A minibinder against the sulfur relay protein TusC/DsrF

The surface that the binder covered on TusC/DsrF, a sulfur relay protein from Ferrimonas, lay where a helix ran beside β-strands. Leucines from both elements formed a nonpolar patch, accompanied by a serine, a tyrosine and several glutamines. The starting design, a 70-residue minibinder, met this surface with its second and third helices.

Target sequence: MTESSLNLAVVFRTAPHGSARGREGLDLLLLSASYDQQCAAVFIGDGVYQLCQGQQPGLIDAKDYIATFKALPLYDVDTVVVCAESLQQRGLTAEQLVLPVSRCTPSEIAGLLANSQQVLTF

Starting binder sequence: SEKERLISKVKEIIEFLERKGLDPKLAKKFLEYIIRSEAYAELFRYFVQMLKNLFPKSIMEEIIEEILNN

Folding the sequences together gives this model.
Amino acid sequence: MTESSLNLAVVFRTAPHGSARGREGLDLLLLSASYDQQCAAVFIGDGVYQLCQGQQPGLIDAKDYIATFKALPLYDVDTVVVCAESLQQRGLTAEQLVLPVSRCTPSEIAGLLANSQQVLTF
Amino acid sequence: SEKERLISKVKEIIEFLERKGLDPKLAKKFLEYIIRSEAYAELFRYFVQMLKNLFPKSIMEEIIEEILNN
């Protein structure tokens, strides 16, 4: 409890396949951080797949936007949280994700969101 | 509609910033987000929060009085 409350928590609830919502959430997050907002990225449910390495059929030489999540530390977004129960339910480990994360319980995530000035879900 | 009303307010804010010689880039990005989103009210509230954090109180008082309170 040594840090100020967050200006924005972006919650990712959807998988990357067939949807632009993950990309939209990432874009808002990076924009907000570029304006010195204190931000967290929170991945729950199917949103945990946003951080998994994957390839889309039919893309050649295009970089996966999932690799762009690695930019978060460069923008000083150091609070990157995944739901531990969501990982377990999907048979995933933190080591399978493209960047370091904090594994949190649903209760810990609720506390983080309650301390955020704005919460936007994608 | 309420969404159209909020879009109009964001456009007015863009015009205000341009008249003041201030950078409208943030407002232009939020216009795009709000147009495309069903969560436009939440995005608008966050946009206002960002404006309050970025601009001097005197600028925000003008925006509130001339645009947001109408």

All structures were computed, and each verdict rested on a prediction rather than a measured affinity. Each mutant was made from the best binder so far, called the baseline, and compared with it.

1. Y46V shortened the binder's Tyr46 in helix 3, which lay against target Leu8, Leu28, Ser32, Gln118 and Leu120 and hydrogen-bonded to Ser32. The substitution seemed to diminish predicted affinity. Valine still reached Leu8, Gln118 and Leu120 on the strands, but lost Leu28 and Ser32 on the helix. Binder Met50 gained contact with Ser32, apparently too little compensation in this background.

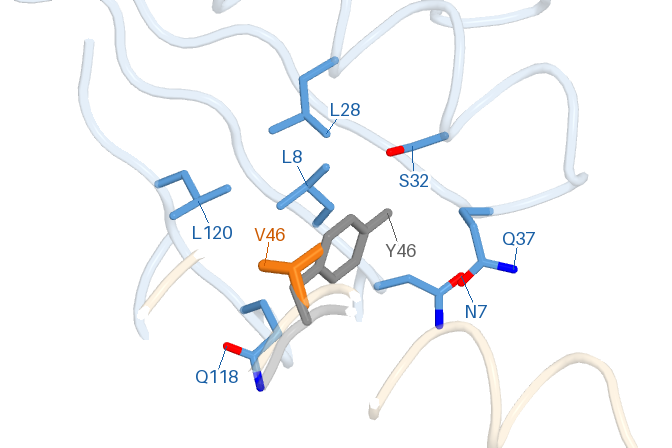
Y46V, with the old side chain in gray, the new one in orange and target residues, including Leu8, Leu28 and Ser32, in blue. Here and below, any dashes link polar atoms that lie close in one sampled model; the text follows the consensus of the predictions, so the two can differ.

2. Y33M replaced the binder's Tyr33 in helix 2, which rested on target Leu28 and Leu31. The predicted outcome was a more stable complex, and the mutant became the baseline. Methionine kept both contacts. Elsewhere, binder Ser37 gained a hydrogen bond to target Glu24 and binder Glu38 a salt bridge to target Arg21, while binder Gln49 lost its hydrogen bonds. A slimmer, flexible side chain may have let the nearby loop settle against the target.

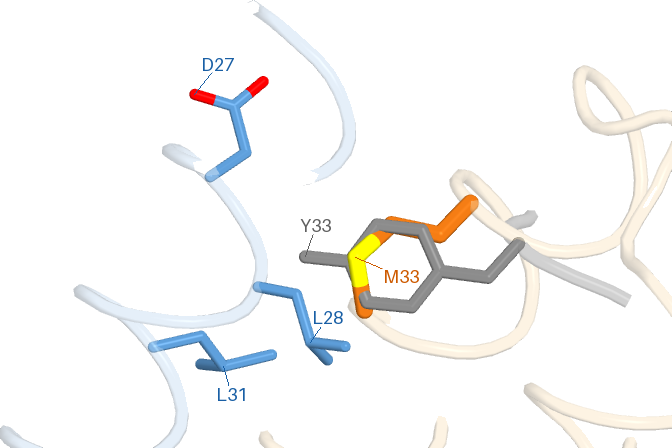
Y33M beside target Asp27, Leu28 and Leu31.

3. L26Y/R45K altered the binder's Leu26, which touched target Leu31 and Tyr35 from helix 2, and Arg45 in helix 3, which had no lasting partner. With the pair in place, the modelled target was engaged less well than by the baseline. Tyrosine kept the same neighbours and lysine found none, but binder Phe30 lost target Leu28 and Leu31. The larger ring may have displaced Phe30, although neither substitution was tested alone.

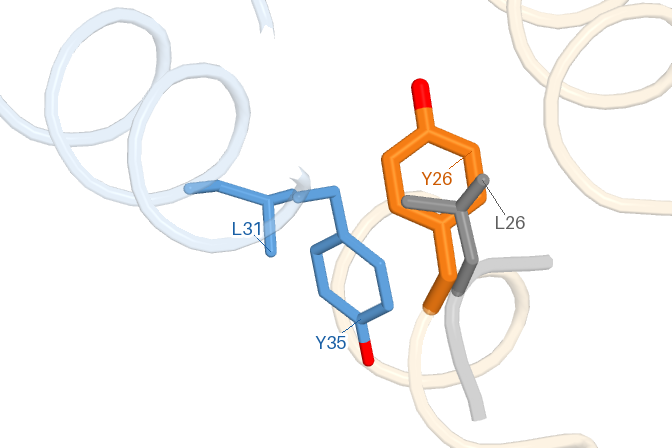
L26Y beside target Leu31 and Tyr35.

4. E42D/Y46K changed binder helix 3, where Glu42 touched target Leu120 and Tyr46 touched target Leu8, Leu28, Ser32 and Gln118. The computed interface was plausibly less stable afterwards. The binder shifted, and its Asp42 formed a salt bridge with target Arg21, which binder Glu38 relinquished. Lys46 reached target Leu120, Phe122 and the Thr121 backbone, but lay near the like charge of Arg21. That repulsion and the loss of aromatic packing may both have contributed.

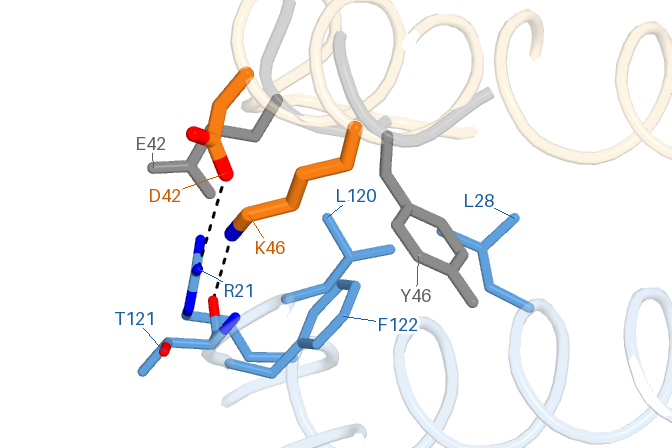
E42D/Y46K near target Arg21, Leu120, Thr121 and Phe122, with the old binder laid onto the new pose.

5. Q49N shortened the binder's Gln49 in helix 3, which only grazed target Gln118. It seemed to leave predicted affinity intact and was not retained. Asparagine lay against Gln118 and hydrogen-bonded to it. Such a bond may have done little more than replace one to water.

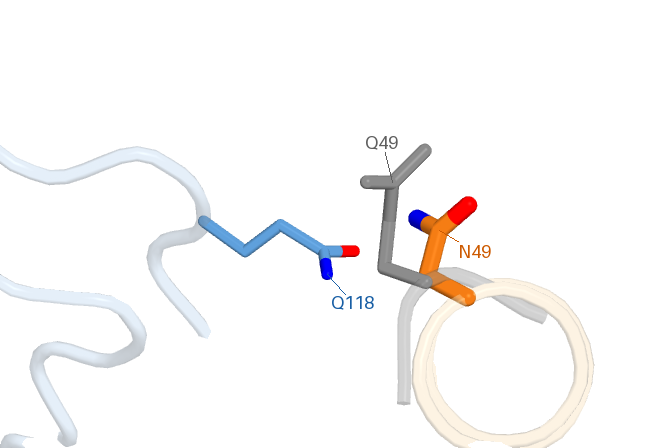
Q49N beside target Gln118.

6. F30L/R45K replaced the binder's Phe30, which covered target Leu28 and Leu31 from helix 2, and its unengaged Arg45. The pair was predicted to destabilize the complex. Leucine retained only Leu31, and lysine just brushed target Gln118. Binder Met33 gained target Asp27, while binder Tyr46 lost its packing against target Ser32. Thinner coverage of the target helix was a possible cause.

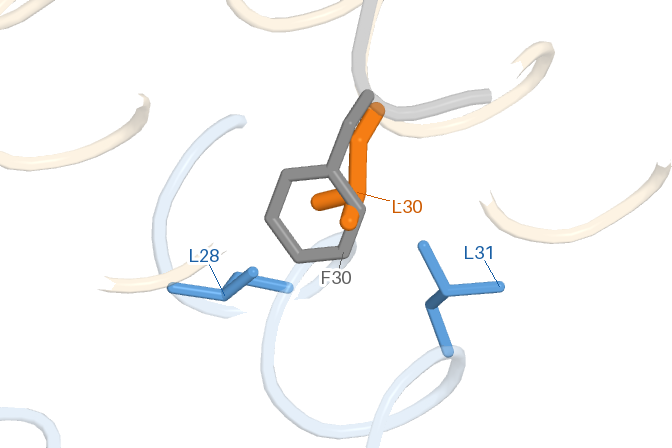
F30L beside target Leu28 and Leu31.

7. F30L/Y46W changed two binder aromatics that shared target Leu28, with Phe30 also touching target Leu31 and Tyr46 reaching target Leu8, Ser32 and Gln118. In the prediction, the target was engaged about as well as by the baseline, which was kept. Leu30 had no lasting contact, but Trp46 covered target Leu28, Leu31 and Leu120 and hydrogen-bonded to Ser32. Binder Glu38 traded its salt bridge for hydrogen bonds. The large indole may have made up for the missing phenyl ring.

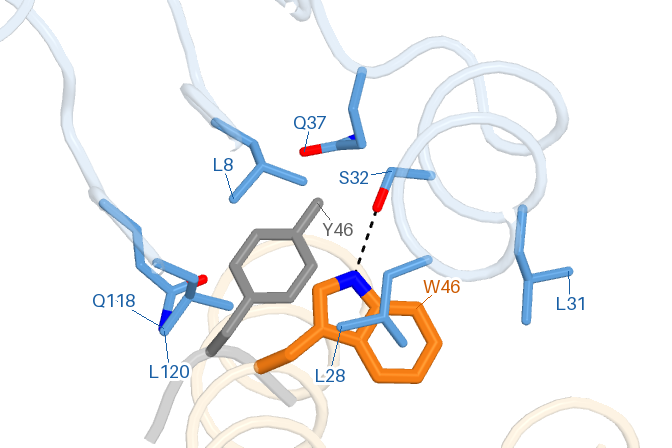
Y46W among target Leu28, Leu31, Ser32 and Leu120.

8. Y46F removed the hydroxyl through which the binder's Tyr46 bonded to target Ser32. The modelled interface was plausibly less stable as a result. Phenylalanine preserved the packing against target Leu8, Leu28, Ser32 and Gln118 but lacked the hydrogen bond. This suggested that a ring in this place benefited from offering the serine a polar partner.

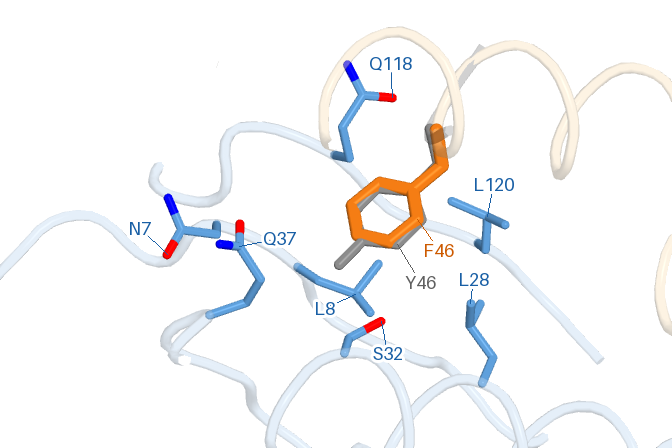
Y46F among target Leu8, Leu28, Ser32 and Gln118.

9. F30M/A39Q exchanged the binder's Phe30, on target Leu28 and Leu31, and its loop residue Ala39, which had no regular contact. The pair seemed to enhance predicted affinity and was carried forward. Met30 kept Leu31, and Gln39 hydrogen-bonded to the backbone of target Thr121. The backbone of binder Leu26 also bonded to target Tyr35. A new anchor on the target strand was an attractive explanation, but its share could not be separated from that of the methionine.

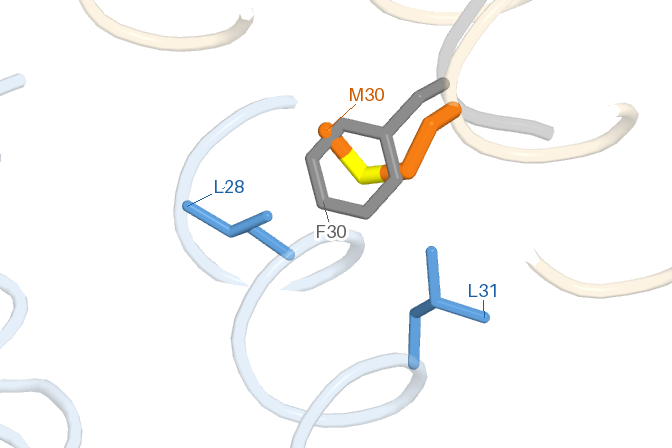
F30M beside target Leu28 and Leu31.

10. R45Q removed the charge of the binder's Arg45, still without a consistent partner. The computed outcome was an essentially unchanged complex, and the baseline stood. Glutamine made only glancing contact with target Gln118, so this position probably contributed little in that background.

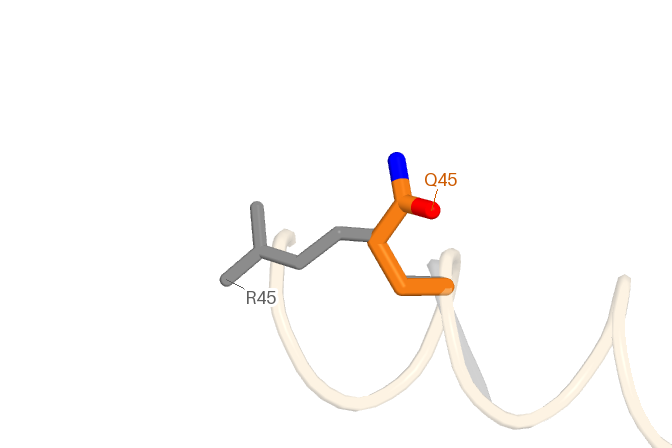
R45Q, with no target residue near enough to be drawn.

11. M33L/Q49R replaced the binder's Met33, which lay on target Asp27 and Leu28, and Gln49, now resting on target Gln118. With both in place, the target was predicted to be engaged less well than by the baseline. Leucine kept only Leu28, and binder Ser37 lost its bond to target Glu24, although Arg49 bonded to Gln118. The branched leucine may have seated the loop less well, but the arginine could also have been responsible.

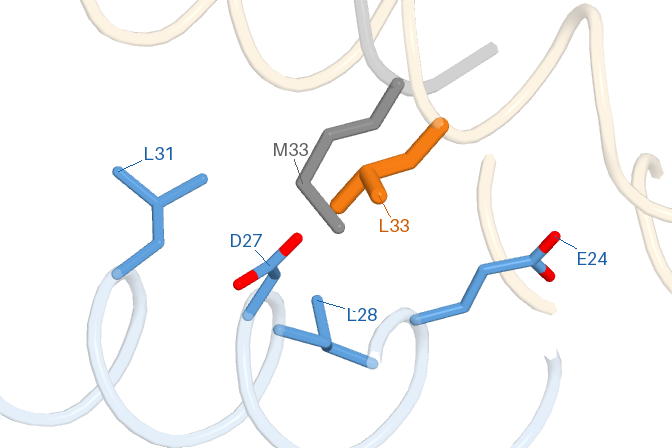
M33L near target Glu24, Asp27 and Leu28.

12. S37K/Q39V altered the binder loop, where Ser37 hydrogen-bonded to target Glu24 and Gln39 to the backbone of target Thr121. The computed interface was plausibly far less stable. Lysine touched Glu24 without forming a salt bridge, valine made no lasting contact, and binder Leu43 lost target Leu120. Removing both hydrogen bonds probably loosened this end of the interface.

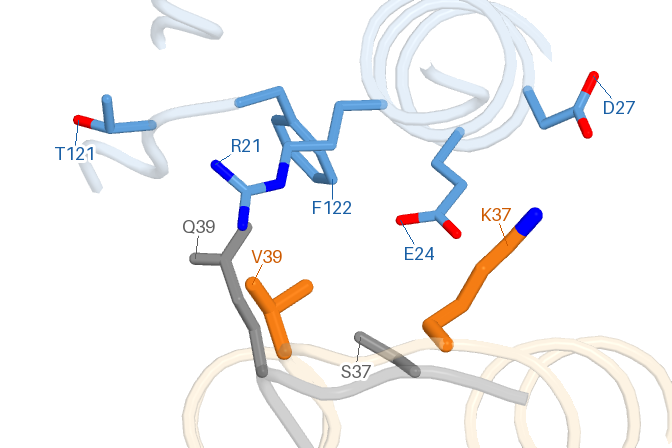
S37K/Q39V near target Arg21, Glu24 and Thr121.

13. L43E/Q49E put two acids into binder helix 3, where Leu43 bridged target Leu28 and Leu120 and Gln49 touched target Gln118. The pair seemed to lower predicted affinity. Glu43 only skimmed target Leu120 and Phe122, Glu49 scarcely reached Gln118, and binder Ser37 lost its bond to target Glu24. A carboxylate is costly to bury among leucines, which likely explained at least part of the decline.

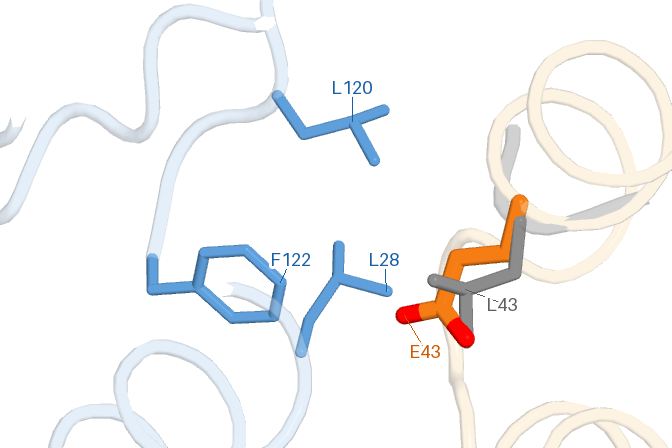
L43E beside target Leu28, Leu120 and Phe122.

14. Q39W/Q49N replaced the binder's Gln39, bonded to the backbone of target Thr121, and Gln49, lying against target Gln118. The predicted outcome was a destabilized complex. Tryptophan leaned on target Arg21 instead, and binder Glu42 and Leu43 both lost target Leu120, while Asn49 bonded to Gln118. Because Q49N alone had been neutral on an earlier baseline, the tryptophan was the likelier cause.

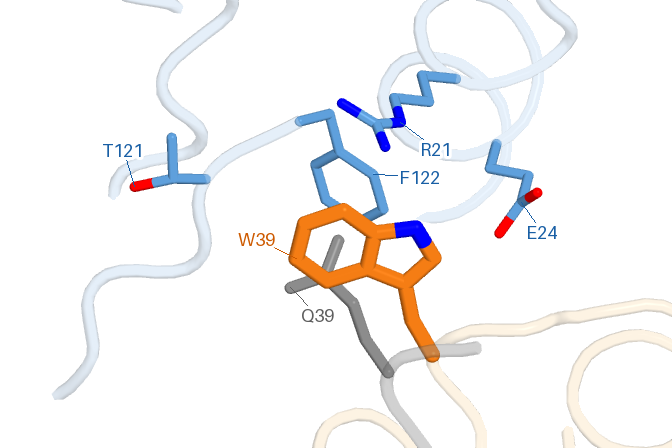
Q39W near target Arg21, Glu24, Thr121 and Phe122.

15. M50K placed a charge at the binder's Met50 in helix 3, which lightly touched target Ser32, Tyr35 and Gln37. With lysine there, the modelled target was engaged far worse than by the baseline. Lys50 hydrogen-bonded to Gln37, but binder Asn53 lost its own bond to that residue. Binder Leu26 lost its bond to Tyr35, and binder Met30 left target Leu31, which binder Phe47 now touched. The charge may have forced a wider rearrangement than the light contacts of methionine would have suggested.

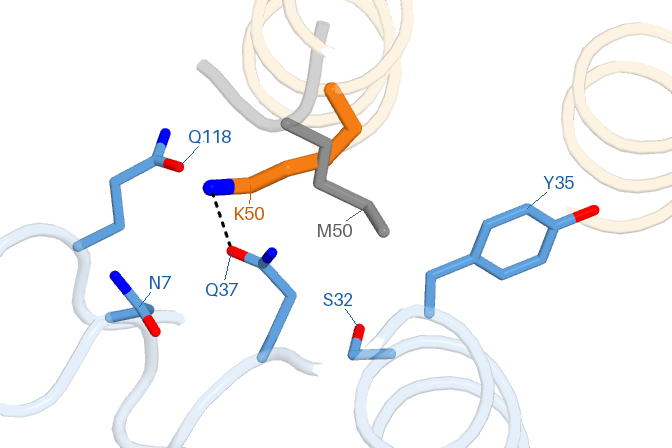
M50K near target Ser32, Tyr35 and Gln37.

16. K25Q/Y46V changed the binder's Lys25, which grazed target Tyr35 from helix 2, and Tyr46, which bonded to target Ser32 amid target Leu8, Leu28, Gln118 and Leu120. The predicted interface was plausibly more stable, and both substitutions entered the baseline. Gln25 still only grazed Tyr35, and valine touched just Leu8. Around it, binder Arg45 bonded to target Gln118, binder Gln49 reached target Gln117 and binder Met50 settled on Ser32. A small residue may have let helix 3 approach more closely. Y46V alone had been unfavorable in mutant 1, so the difference presumably lay in K25Q or the substitutions acquired since.

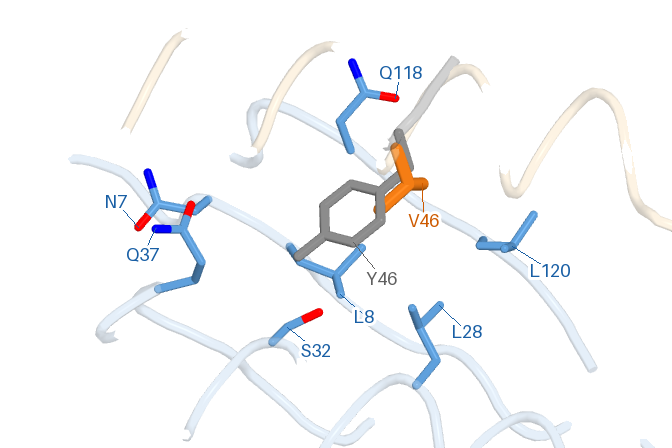
Y46V with target Leu8, Leu28, Ser32 and Gln118.

17. S8R lengthened the binder's Ser8 in helix 1, which had no persistent contact with the target. It seemed to leave predicted affinity intact and was not kept. Arginine likewise found no partner, as expected of a position outside the interface.

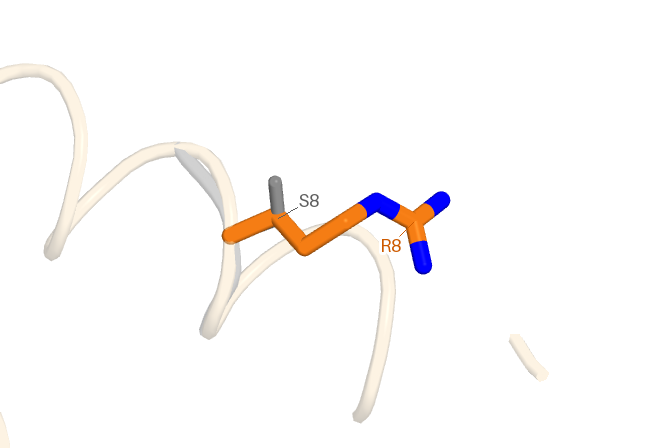
S8R, with no target residue close enough to be shown.

18. V10T/Q49N altered the binder's Val10, uninvolved at the interface in helix 1, and Gln49, which now lay against target Gln117 and Gln118. The pair was computed to destabilize the complex. Thr10 remained unengaged and Asn49 kept only Gln118, while binder Arg45 and Asn53 lost their bonds to target Gln118 and Gln117, respectively. The reach of glutamine may have mattered more in this background, though threonine could instead have disturbed the binder's own fold.

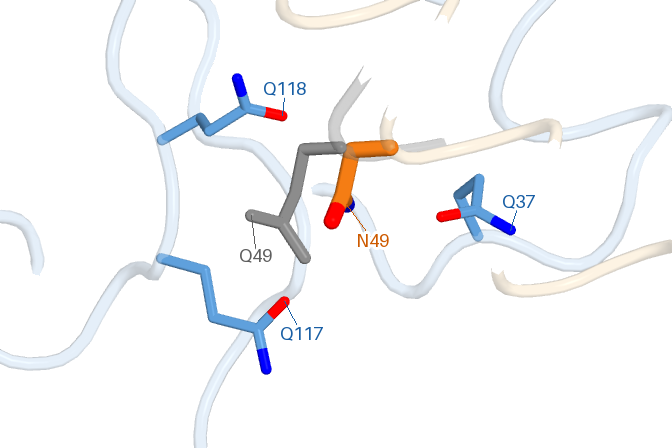
Q49N near target Gln37, Gln117 and Gln118.

The best design was mutant 16, which carried K25Q/F30M/Y33M/A39Q/Y46V. It was predicted to be far better than the starting design, and its interface was modelled with confidence.

Final binder sequence: SEKERLISKVKEIIEFLERKGLDPQLAKKMLEMIIRSEQYAELFRVFVQMLKNLFPKSIMEEIIEEILNN

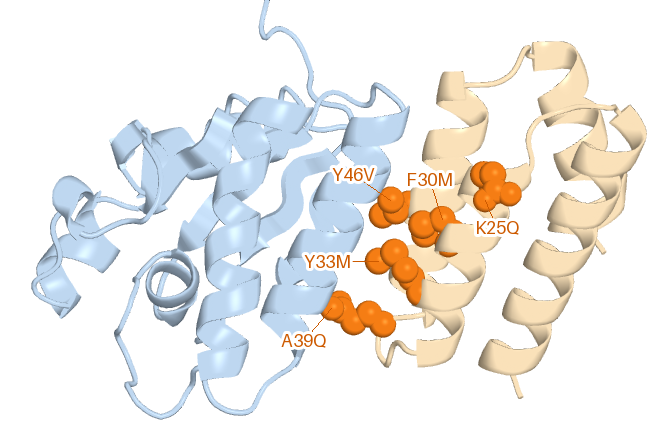
The final complex, with the target in pale blue, the binder in pale orange and the side chains that differ from the start as orange spheres.

The predictions favored a nonpolar centre with polar attachments on either side. Binder Leu26, Met30, Met33 and Leu43 together covered target Leu28, Leu31 and Leu120, with methionine preferred to tyrosine at position 33. Binder Met50 lay against target Ser32 and Gln37, and binder Leu54 against target Tyr35. On one side, the favored loop offered a small hydrogen-bonding residue (Ser37) to target Glu24, an acid (Glu38) to target Arg21 and an amide (Gln39) to the backbone of target Thr121. On the other, the polar side chains of binder Arg45, Gln49 and Asn53 met the target's glutamines. Binder position 46 depended on context: tyrosine was preferred to phenylalanine, and valine was favored only alongside the other retained substitutions.

The predictions disfavored lysine at binder position 50 and the joint replacement of Ser37 and Gln39 most strongly. Mutants with a charge at position 43 or 46, or a bulky aromatic at position 26 or 39, also fared worse, although each carried a second substitution.